# A nanobody against a gamma-butyrobetaine hydroxylase-like N-terminal domain-containing protein

Target sequence: MSDAPANIRALQSEQILELTWENQAAVRIPYKHLRGECPCASCRNEWTGELILDPSTIRPDLKLEGMEPIGNYAIRLGWNDGHSSGLYTWETLERLALPFRG

Starting nanobody (VHH) sequence: QVQLQESGGGLVQPGGSLRLSCAASGFTVRDDYMSWVRQAPGEGREWVSSIDPRRGTLYYADSVKGRFTIARDNVKNTLYLLMDSLKSDDTAVYYCARLEIVSKYELRMYWGQGTQVTVSS

A model of the two together, with the target as the first chain:
């Protein structure tokens, strides 16, 4: 079972989310990866897994407008394109972080 | 300085009850997401229960629903875990955890030192 990161920090000018789990090096996930992997029903067909989101519509100046903890098992990420329905569990964040570990 | 001090652990028989306490200083428990997390020997940490700020919405892992109750005392600035119908599977070190909303751009997690709960006949 995945723990919450010890620290989560948004680096707006670099368009990255930095996550640090206890006793591990910080990992940096690009905003476009998080936005493109949004798990909500507006971004993926929940029956087929098919991507509904058109990746070409992800704006190049993507910014995070907020992070809201949900029951201490997930965060909701709000983006400057108006999208805020994605719930990222700690397990999901750890999985999404894997390609970006050094 | 933020401190979390757990207490109330001990040895109890199956079916028994315990109340864990987490005395907090350096912040107000009402204003942050507060949680209990446990770690059995040789295993990773497992989330047990949380209470959100302000509204006090309660969250429980499926493994403890109906048996455990999370509560807070805003006057004493203390978080509680009331554990009933304890089973051997509940044997673990129990940690109080705080998720601080540092800003809309930063979240930080704090843990206490833990209190041992042992359920055995």
């Amino acid at each position: 079972m995945s723990d919450a990161p010890a620290n989560i920090r948004a680096l707006q000018s670099e368009q990255i989310l930095e996550l640090t789990w206890e006793n591990q090096a910080a990992v940096r996930i690009p905003y476009k990866h998080l936005r493109g992997e949004c798990p909500c029903a507006s971004c993926r067909n929940e029956w087929t897994g098919e991507l509904i989101l058109d990746p070409s519509t992800i704006r190049p100046d993507l910014k995070l407008e907020g992070m809201e903890p949900i029951g201490n098992y997930a965060i909701r990420l709000g983006w400057n394109d108006g999208h805020s329905s994605g719930l990222y569990t700690w397990e999901t964040l750890e999985r999404l972080a894997l390609p970006f570990r050094g | 300085q933020v401190q979390l001090q757990e207490s109330g652990g001990g040895l109890v028989q199956p079916g028994g009850s315990l109340r864990l306490s987490c005395a907090a200083s350096g912040f107000t428990v009402r204003d942050d997401y507060m949680s209990w997390v446990r770690q059995a020997p040789g295993e990773g940490r497992e989330w047990v229960s949380s209470i959100d700020p302000r509204r006090g919405t309660l969250y429980y892992a499926d493994s403890v629903k109906g048996r455990f109750t999370i509560a807070r005392d805003n006057v004493k600035n203390t978080l509680y875990l009331l554990m009933d119908s304890l089973k051997s599977d509940d044997t673990a070190v129990y940690y109080c955890a705080r998720l601080e909303i540092v800003s809309k751009y930063e979240l930080r997690m704090y843990w206490g030192q833990g209190t041992q709960v042992t359920v055995s006949s």

The site lay mainly on two stretches of the target. The binder's CDR3 loop paired backbone to backbone with the target strand from Ala6 to Ala10, while all three CDRs met the target's Pro69 to Asn72 segment. Numbering is sequential along each chain and follows no antibody scheme.

All structures and effects on binding described here came from computational prediction, and none from a laboratory measurement. Each step was compared with the parent sequence, meaning the best design up to that point, and mutations were carried forward only where stated.

## The central and late CDR3

The first step put glutamine in place of both Leu99 and Met109, and the pair was predicted to be beneficial. Binder Gln99 lay against target Pro69 and Asn72, as leucine had. Binder Gln109 kept the backbone hydrogen bond to target Ala6, touched Ala4 and added a hydrogen bond to Asn72, a natural partner for an amide. This step alone could not divide the credit, and both mutations entered the parent sequence.

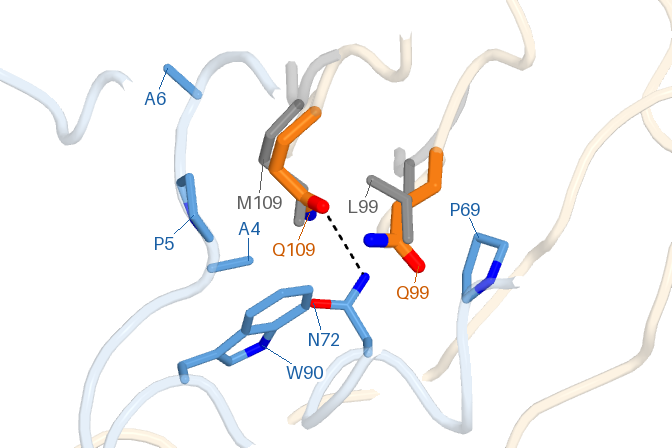
Glutamine in place of Leu99 and Met109 (old side chains gray, new ones orange), with target residues including Ala6, Pro69 and Asn72 in blue. The close-ups each come from a single predicted structure, whose polar contacts are dashed; the text goes by what most predictions agree on, which may be fewer bonds.

Valine in place of Leu107 was predicted to be strongly deleterious. Leucine had bonded to the backbone of target Ile8 and rested on Met67 and Pro69, whereas the variant could not be placed reliably on the target. Valine may have been too short for this hydrophobic patch.

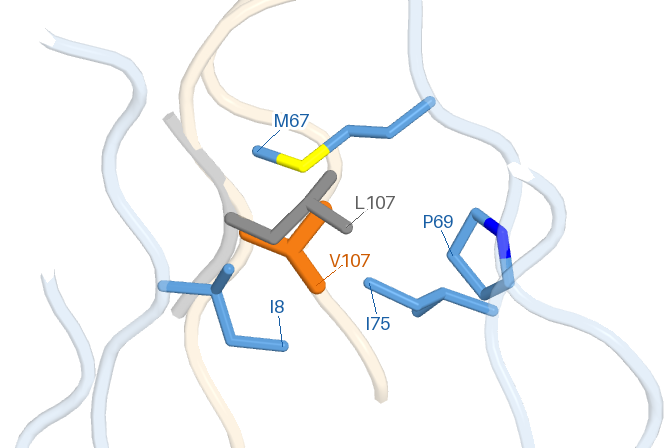
Valine in place of Leu107, near target Ile8, Met67 and Pro69.

Methionine in place of Gln109, a reversion, scored below the parent sequence. It kept the backbone bond to target Ala6 and gained contact with Pro5, but lost the hydrogen bond to Asn72. This isolated a contribution from binder Gln109, probably through its amide.

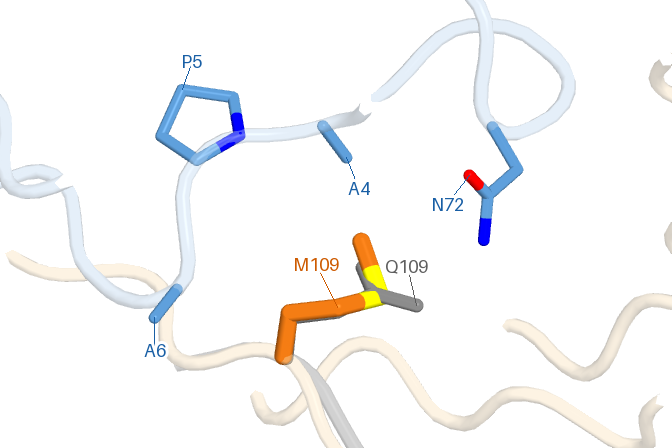
Methionine in place of Gln109, with target Pro5, Ala6 and Asn72.

Isoleucine in place of Glu106 was predicted to diminish binding. Glutamate had hydrogen-bonded to target Asn7 and lain against both Asn7 and Arg9, while isoleucine touched only Arg9. A hydrophobic group may have suited these polar neighbours poorly.

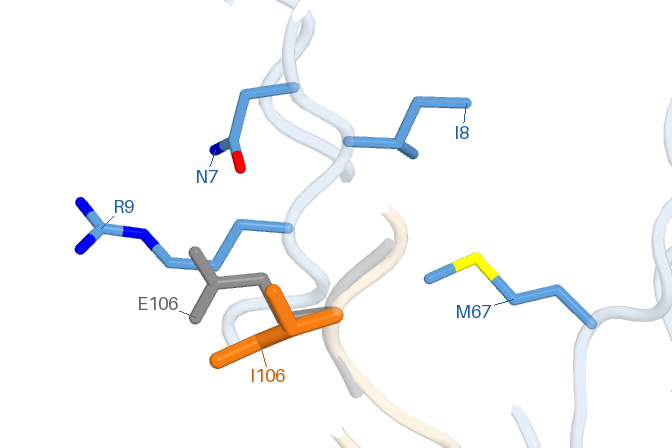
Isoleucine in place of Glu106, beside target Asn7 and Arg9.

With aspartate in place of Glu106, the design scored far below the parent sequence. The charge and the hydrogen bond to target Asn7 survived, so these were evidently not enough. Packing against Asn7 was lost, and binder Leu107 left target Met67 and Pro69, suggesting that the shorter side chain shifted the loop.

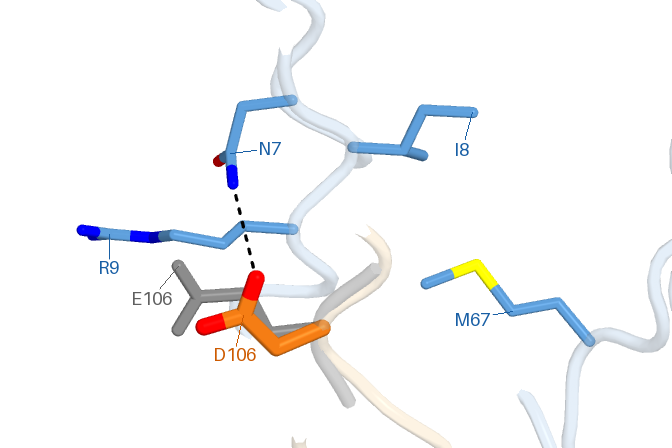
Aspartate in place of Glu106, with target Asn7, Arg9 and Met67.

Isoleucine in place of Gln99 was predicted to be very harmful. It touched target Pro69 and Asn72 just as glutamine had, so its own contacts did not explain the drop. Elsewhere, binder Glu106 lost its hold on target Asn7, and a new salt bridge from binder Arg54 to target Glu68 did not rescue the design.

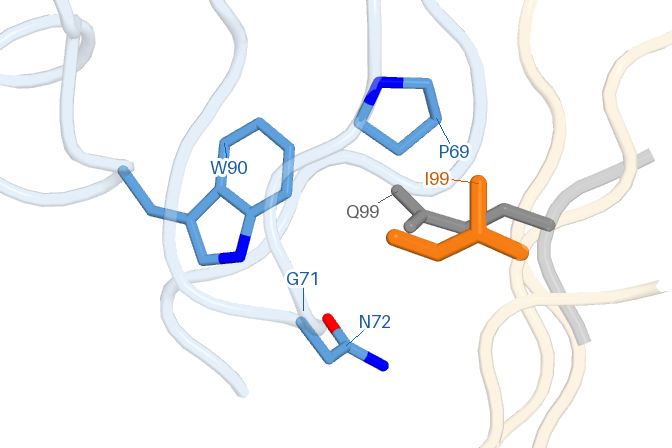
Isoleucine in place of Gln99, near target Pro69 and Asn72.

## CDR3 along the target strands

Leucine in place of Tyr105 was predicted to boost binding and joined the parent sequence. It gave up tyrosine's hydrogen bond to target Gln12, kept the backbone bond to Ala10 and the packing against both, and newly reached Leu64. Binder Lys104 also gained a backbone bond to target Met67, although binder Glu106 lost contact with target Asn7. A better hydrophobic fit and the extra backbone pairing plausibly outweighed the losses.

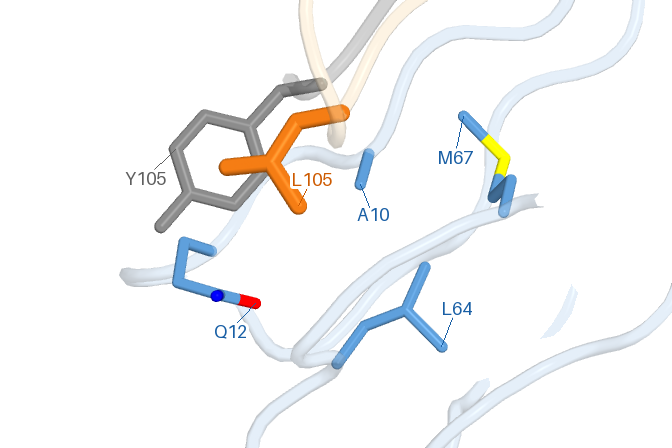
Leucine in place of Tyr105, with target Ala10, Gln12 and Leu64.

The next step combined leucine in place of Gln99 with alanine in place of Leu107, and scored far below the parent sequence. No dependable arrangement of the complex emerged. Removing leucine's contacts with target Ile8, Met67 and Pro69 was a likely cause, given the valine result, but the two mutations were not separated.

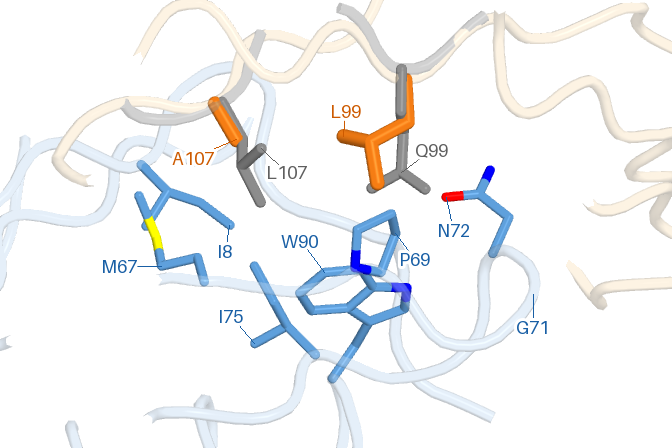
Leucine in place of Gln99 and alanine in place of Leu107, near target Ile8, Met67, Pro69 and Asn72.

Proline in place of Lys104 was predicted to be neutral. The backbone hydrogen bond to target Met67 persisted. Because proline has no backbone NH, the binder presumably supplied the carbonyl.

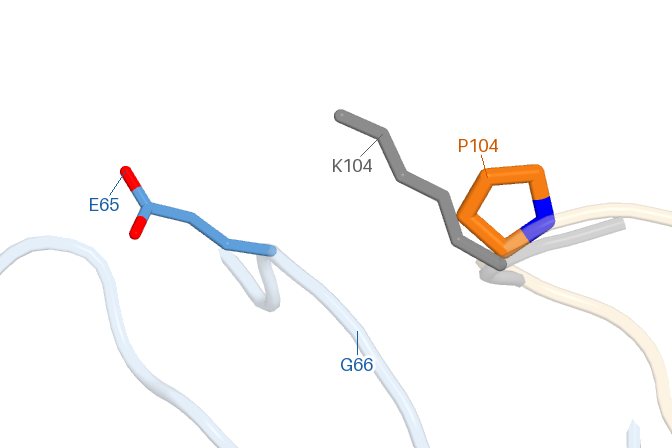
Proline in place of Lys104, beside target Glu65 and Gly66.

Arginine in place of Lys104 scored about level with the parent sequence. It kept the bond to target Met67 and added one to the backbone of Glu65, with no evident gain.

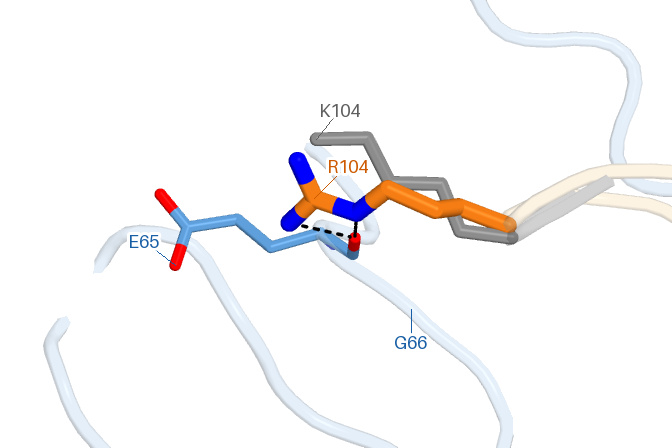
Arginine in place of Lys104, beside target Glu65 and Gly66.

Tyrosine in place of Leu107 was predicted to be deleterious. It stayed paired with target Ile8 but exchanged Met67 and Pro69 for Trp90, and binder Gln109 lost its hydrogen bond to target Asn72. The ring was probably too bulky to sit where leucine had.

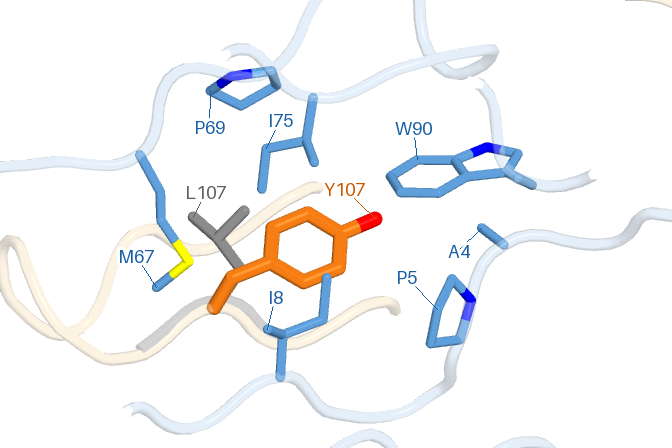
Tyrosine in place of Leu107, among target Ile8, Met67, Pro69 and Trp90.

Isoleucine in place of Leu107 was predicted to be harmless, though no improvement. It no longer packed against target Ile8, but preserved the backbone bond there and the contacts with Met67 and Pro69. The position appeared to need an aliphatic side chain of leucine's size.

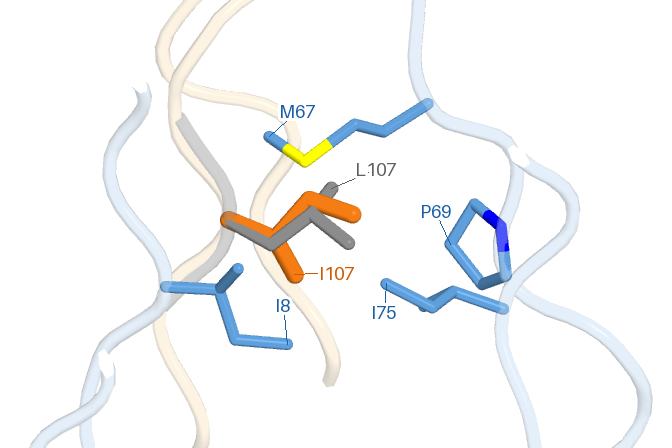
Isoleucine in place of Leu107, near target Ile8, Met67 and Pro69.

## Around target Gly71 and Asn72

Threonine in place of Ser35, in CDR1, was predicted to diminish binding sharply. Serine had sat against target Asn72, and the variant gave no trustworthy binding geometry. There may have been no room for an added methyl group.

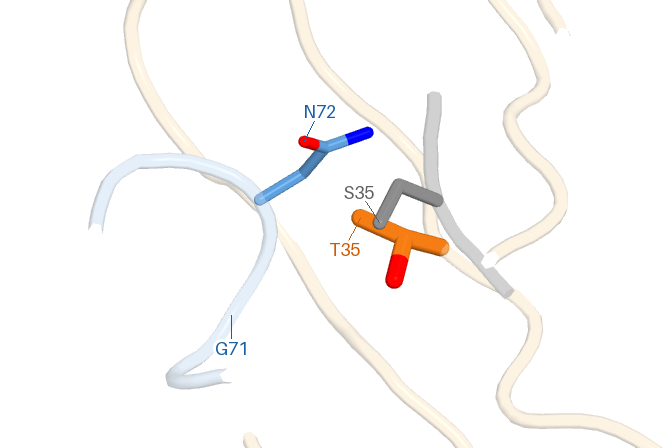
Threonine in place of Ser35, next to target Gly71 and Asn72.

With serine in place of Gln99, the design scored below the parent sequence. Serine still touched target Pro69 but no longer reached Asn72. Together with the isoleucine result, this suggested a preference for a longer side chain without a branch near the backbone.

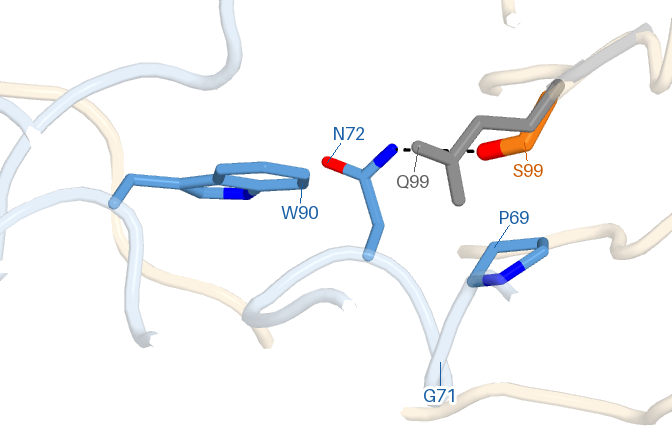
Serine in place of Gln99, near target Pro69 and Asn72.

Tyrosine in place of Ser50, in CDR2, together with glutamate in place of Gln99, was predicted to be strongly deleterious. Tyrosine kept serine's contact with target Gly71, but glutamate only grazed Pro69, Asn72 and Trp90. Target Glu68 gained a salt bridge to binder Arg55 while coming near the like charge of binder Asp52. Added bulk, added charge or both could have been responsible.

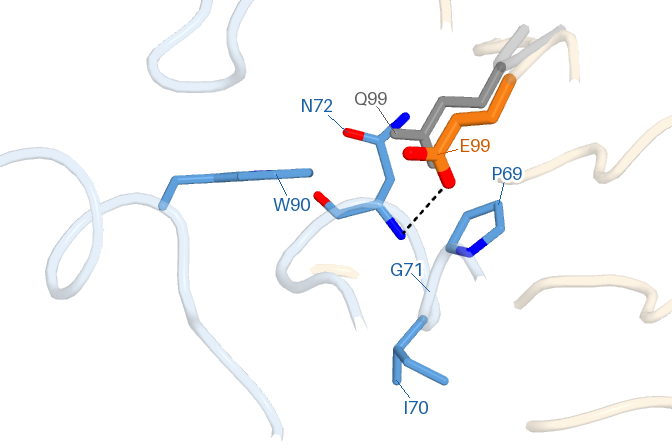
Glutamate in place of Gln99, with target Pro69, Asn72 and Trp90.

## The Leu64 and Asn72 sides of the target site

A step with arginine in place of Ser35 and aspartate in place of Leu105 scored far below the parent sequence. The binder's position became too uncertain to assign contacts. Arginine may have crowded target Asn72, and aspartate would have brought charge where leucine had met target Leu64, but neither was tested alone.

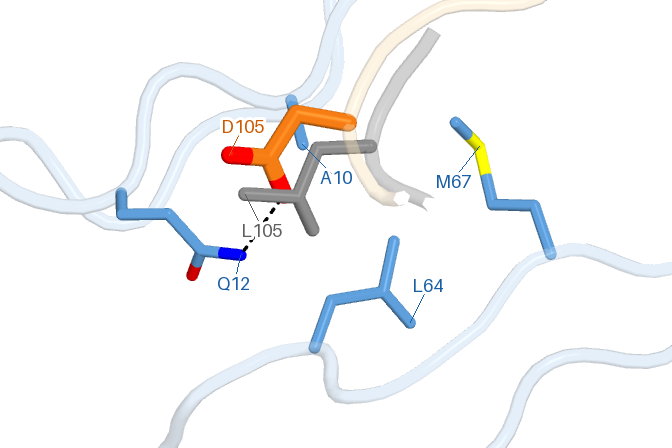
Aspartate in place of Leu105, near target Ala10, Gln12 and Leu64.

Asparagine in place of Lys104 was predicted to be neutral. Like arginine, it retained the backbone bond to target Met67 and added a bond to the Glu65 backbone. This position seemed to contribute mostly through its main chain.

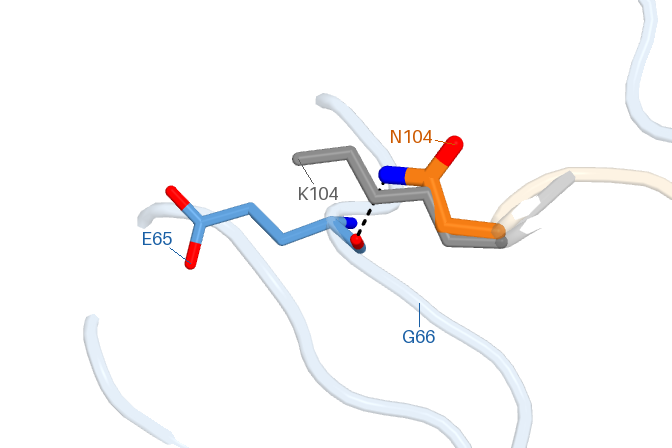
Asparagine in place of Lys104, beside target Glu65 and Gly66.

Asparagine in place of Ala97 was predicted to be helpful and was carried forward. Alanine had scarcely reached target Asn72, whereas asparagine hydrogen-bonded to it. Binder Tyr33 and Gln99 also gained hydrogen bonds to the backbone of target Gly71, while binder Ser35 and Gln99 stopped packing against target Asn72. The gain probably came from this rearranged polar network.

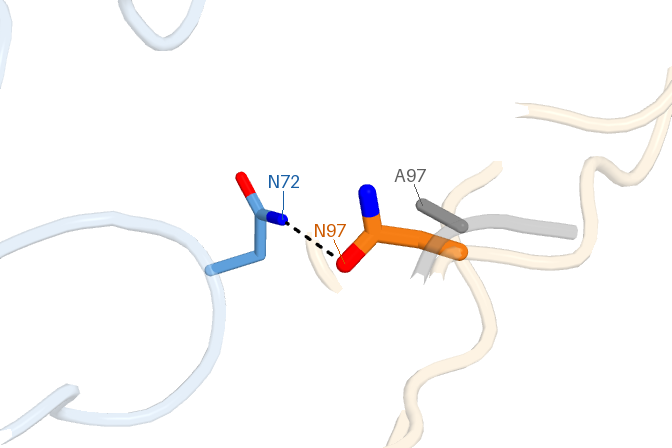
Asparagine in place of Ala97, next to target Asn72.

## The whole interface

The best design carried Asn97, Gln99, Leu105 and Gln109, all in CDR3. It scored far above the starting nanobody, and its interface was predicted with confidence.

Final sequence: QVQLQESGGGLVQPGGSLRLSCAASGFTVRDDYMSWVRQAPGEGREWVSSIDPRRGTLYYADSVKGRFTIARDNVKNTLYLLMDSLKSDDTAVYYCNRQEIVSKLELRQYWGQGTQVTVSS

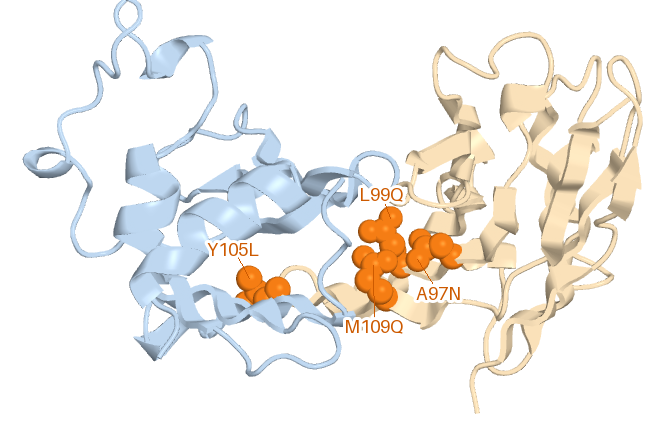
The final complex, with the target pale blue, the binder pale orange and the side chains that differ from the start as orange spheres.

The predictions favored a CDR3 whose backbone paired with the target, joining binder positions 105, 107 and 109 to target Ala10, Ile8 and Ala6, and position 104 to target Met67. Along that stretch they preferred leucine at 105, glutamate at 106, and leucine or isoleucine at 107. Position 104 tolerated every side chain tried.

Around target Gly71 and Asn72, they favored amides on the binder: asparagine at 97 and glutamine at 109, with glutamine at 99 scoring above isoleucine and serine. Binder Tyr33 and Ile101 covered target Pro69, and the framework's Val37, Trp47 and Trp111 lay against target Asn72.

The changes to avoid, by these predictions, were a smaller or aromatic residue at binder position 107, aspartate or isoleucine at 106, a short or beta-branched residue at 99, and added bulk at 35.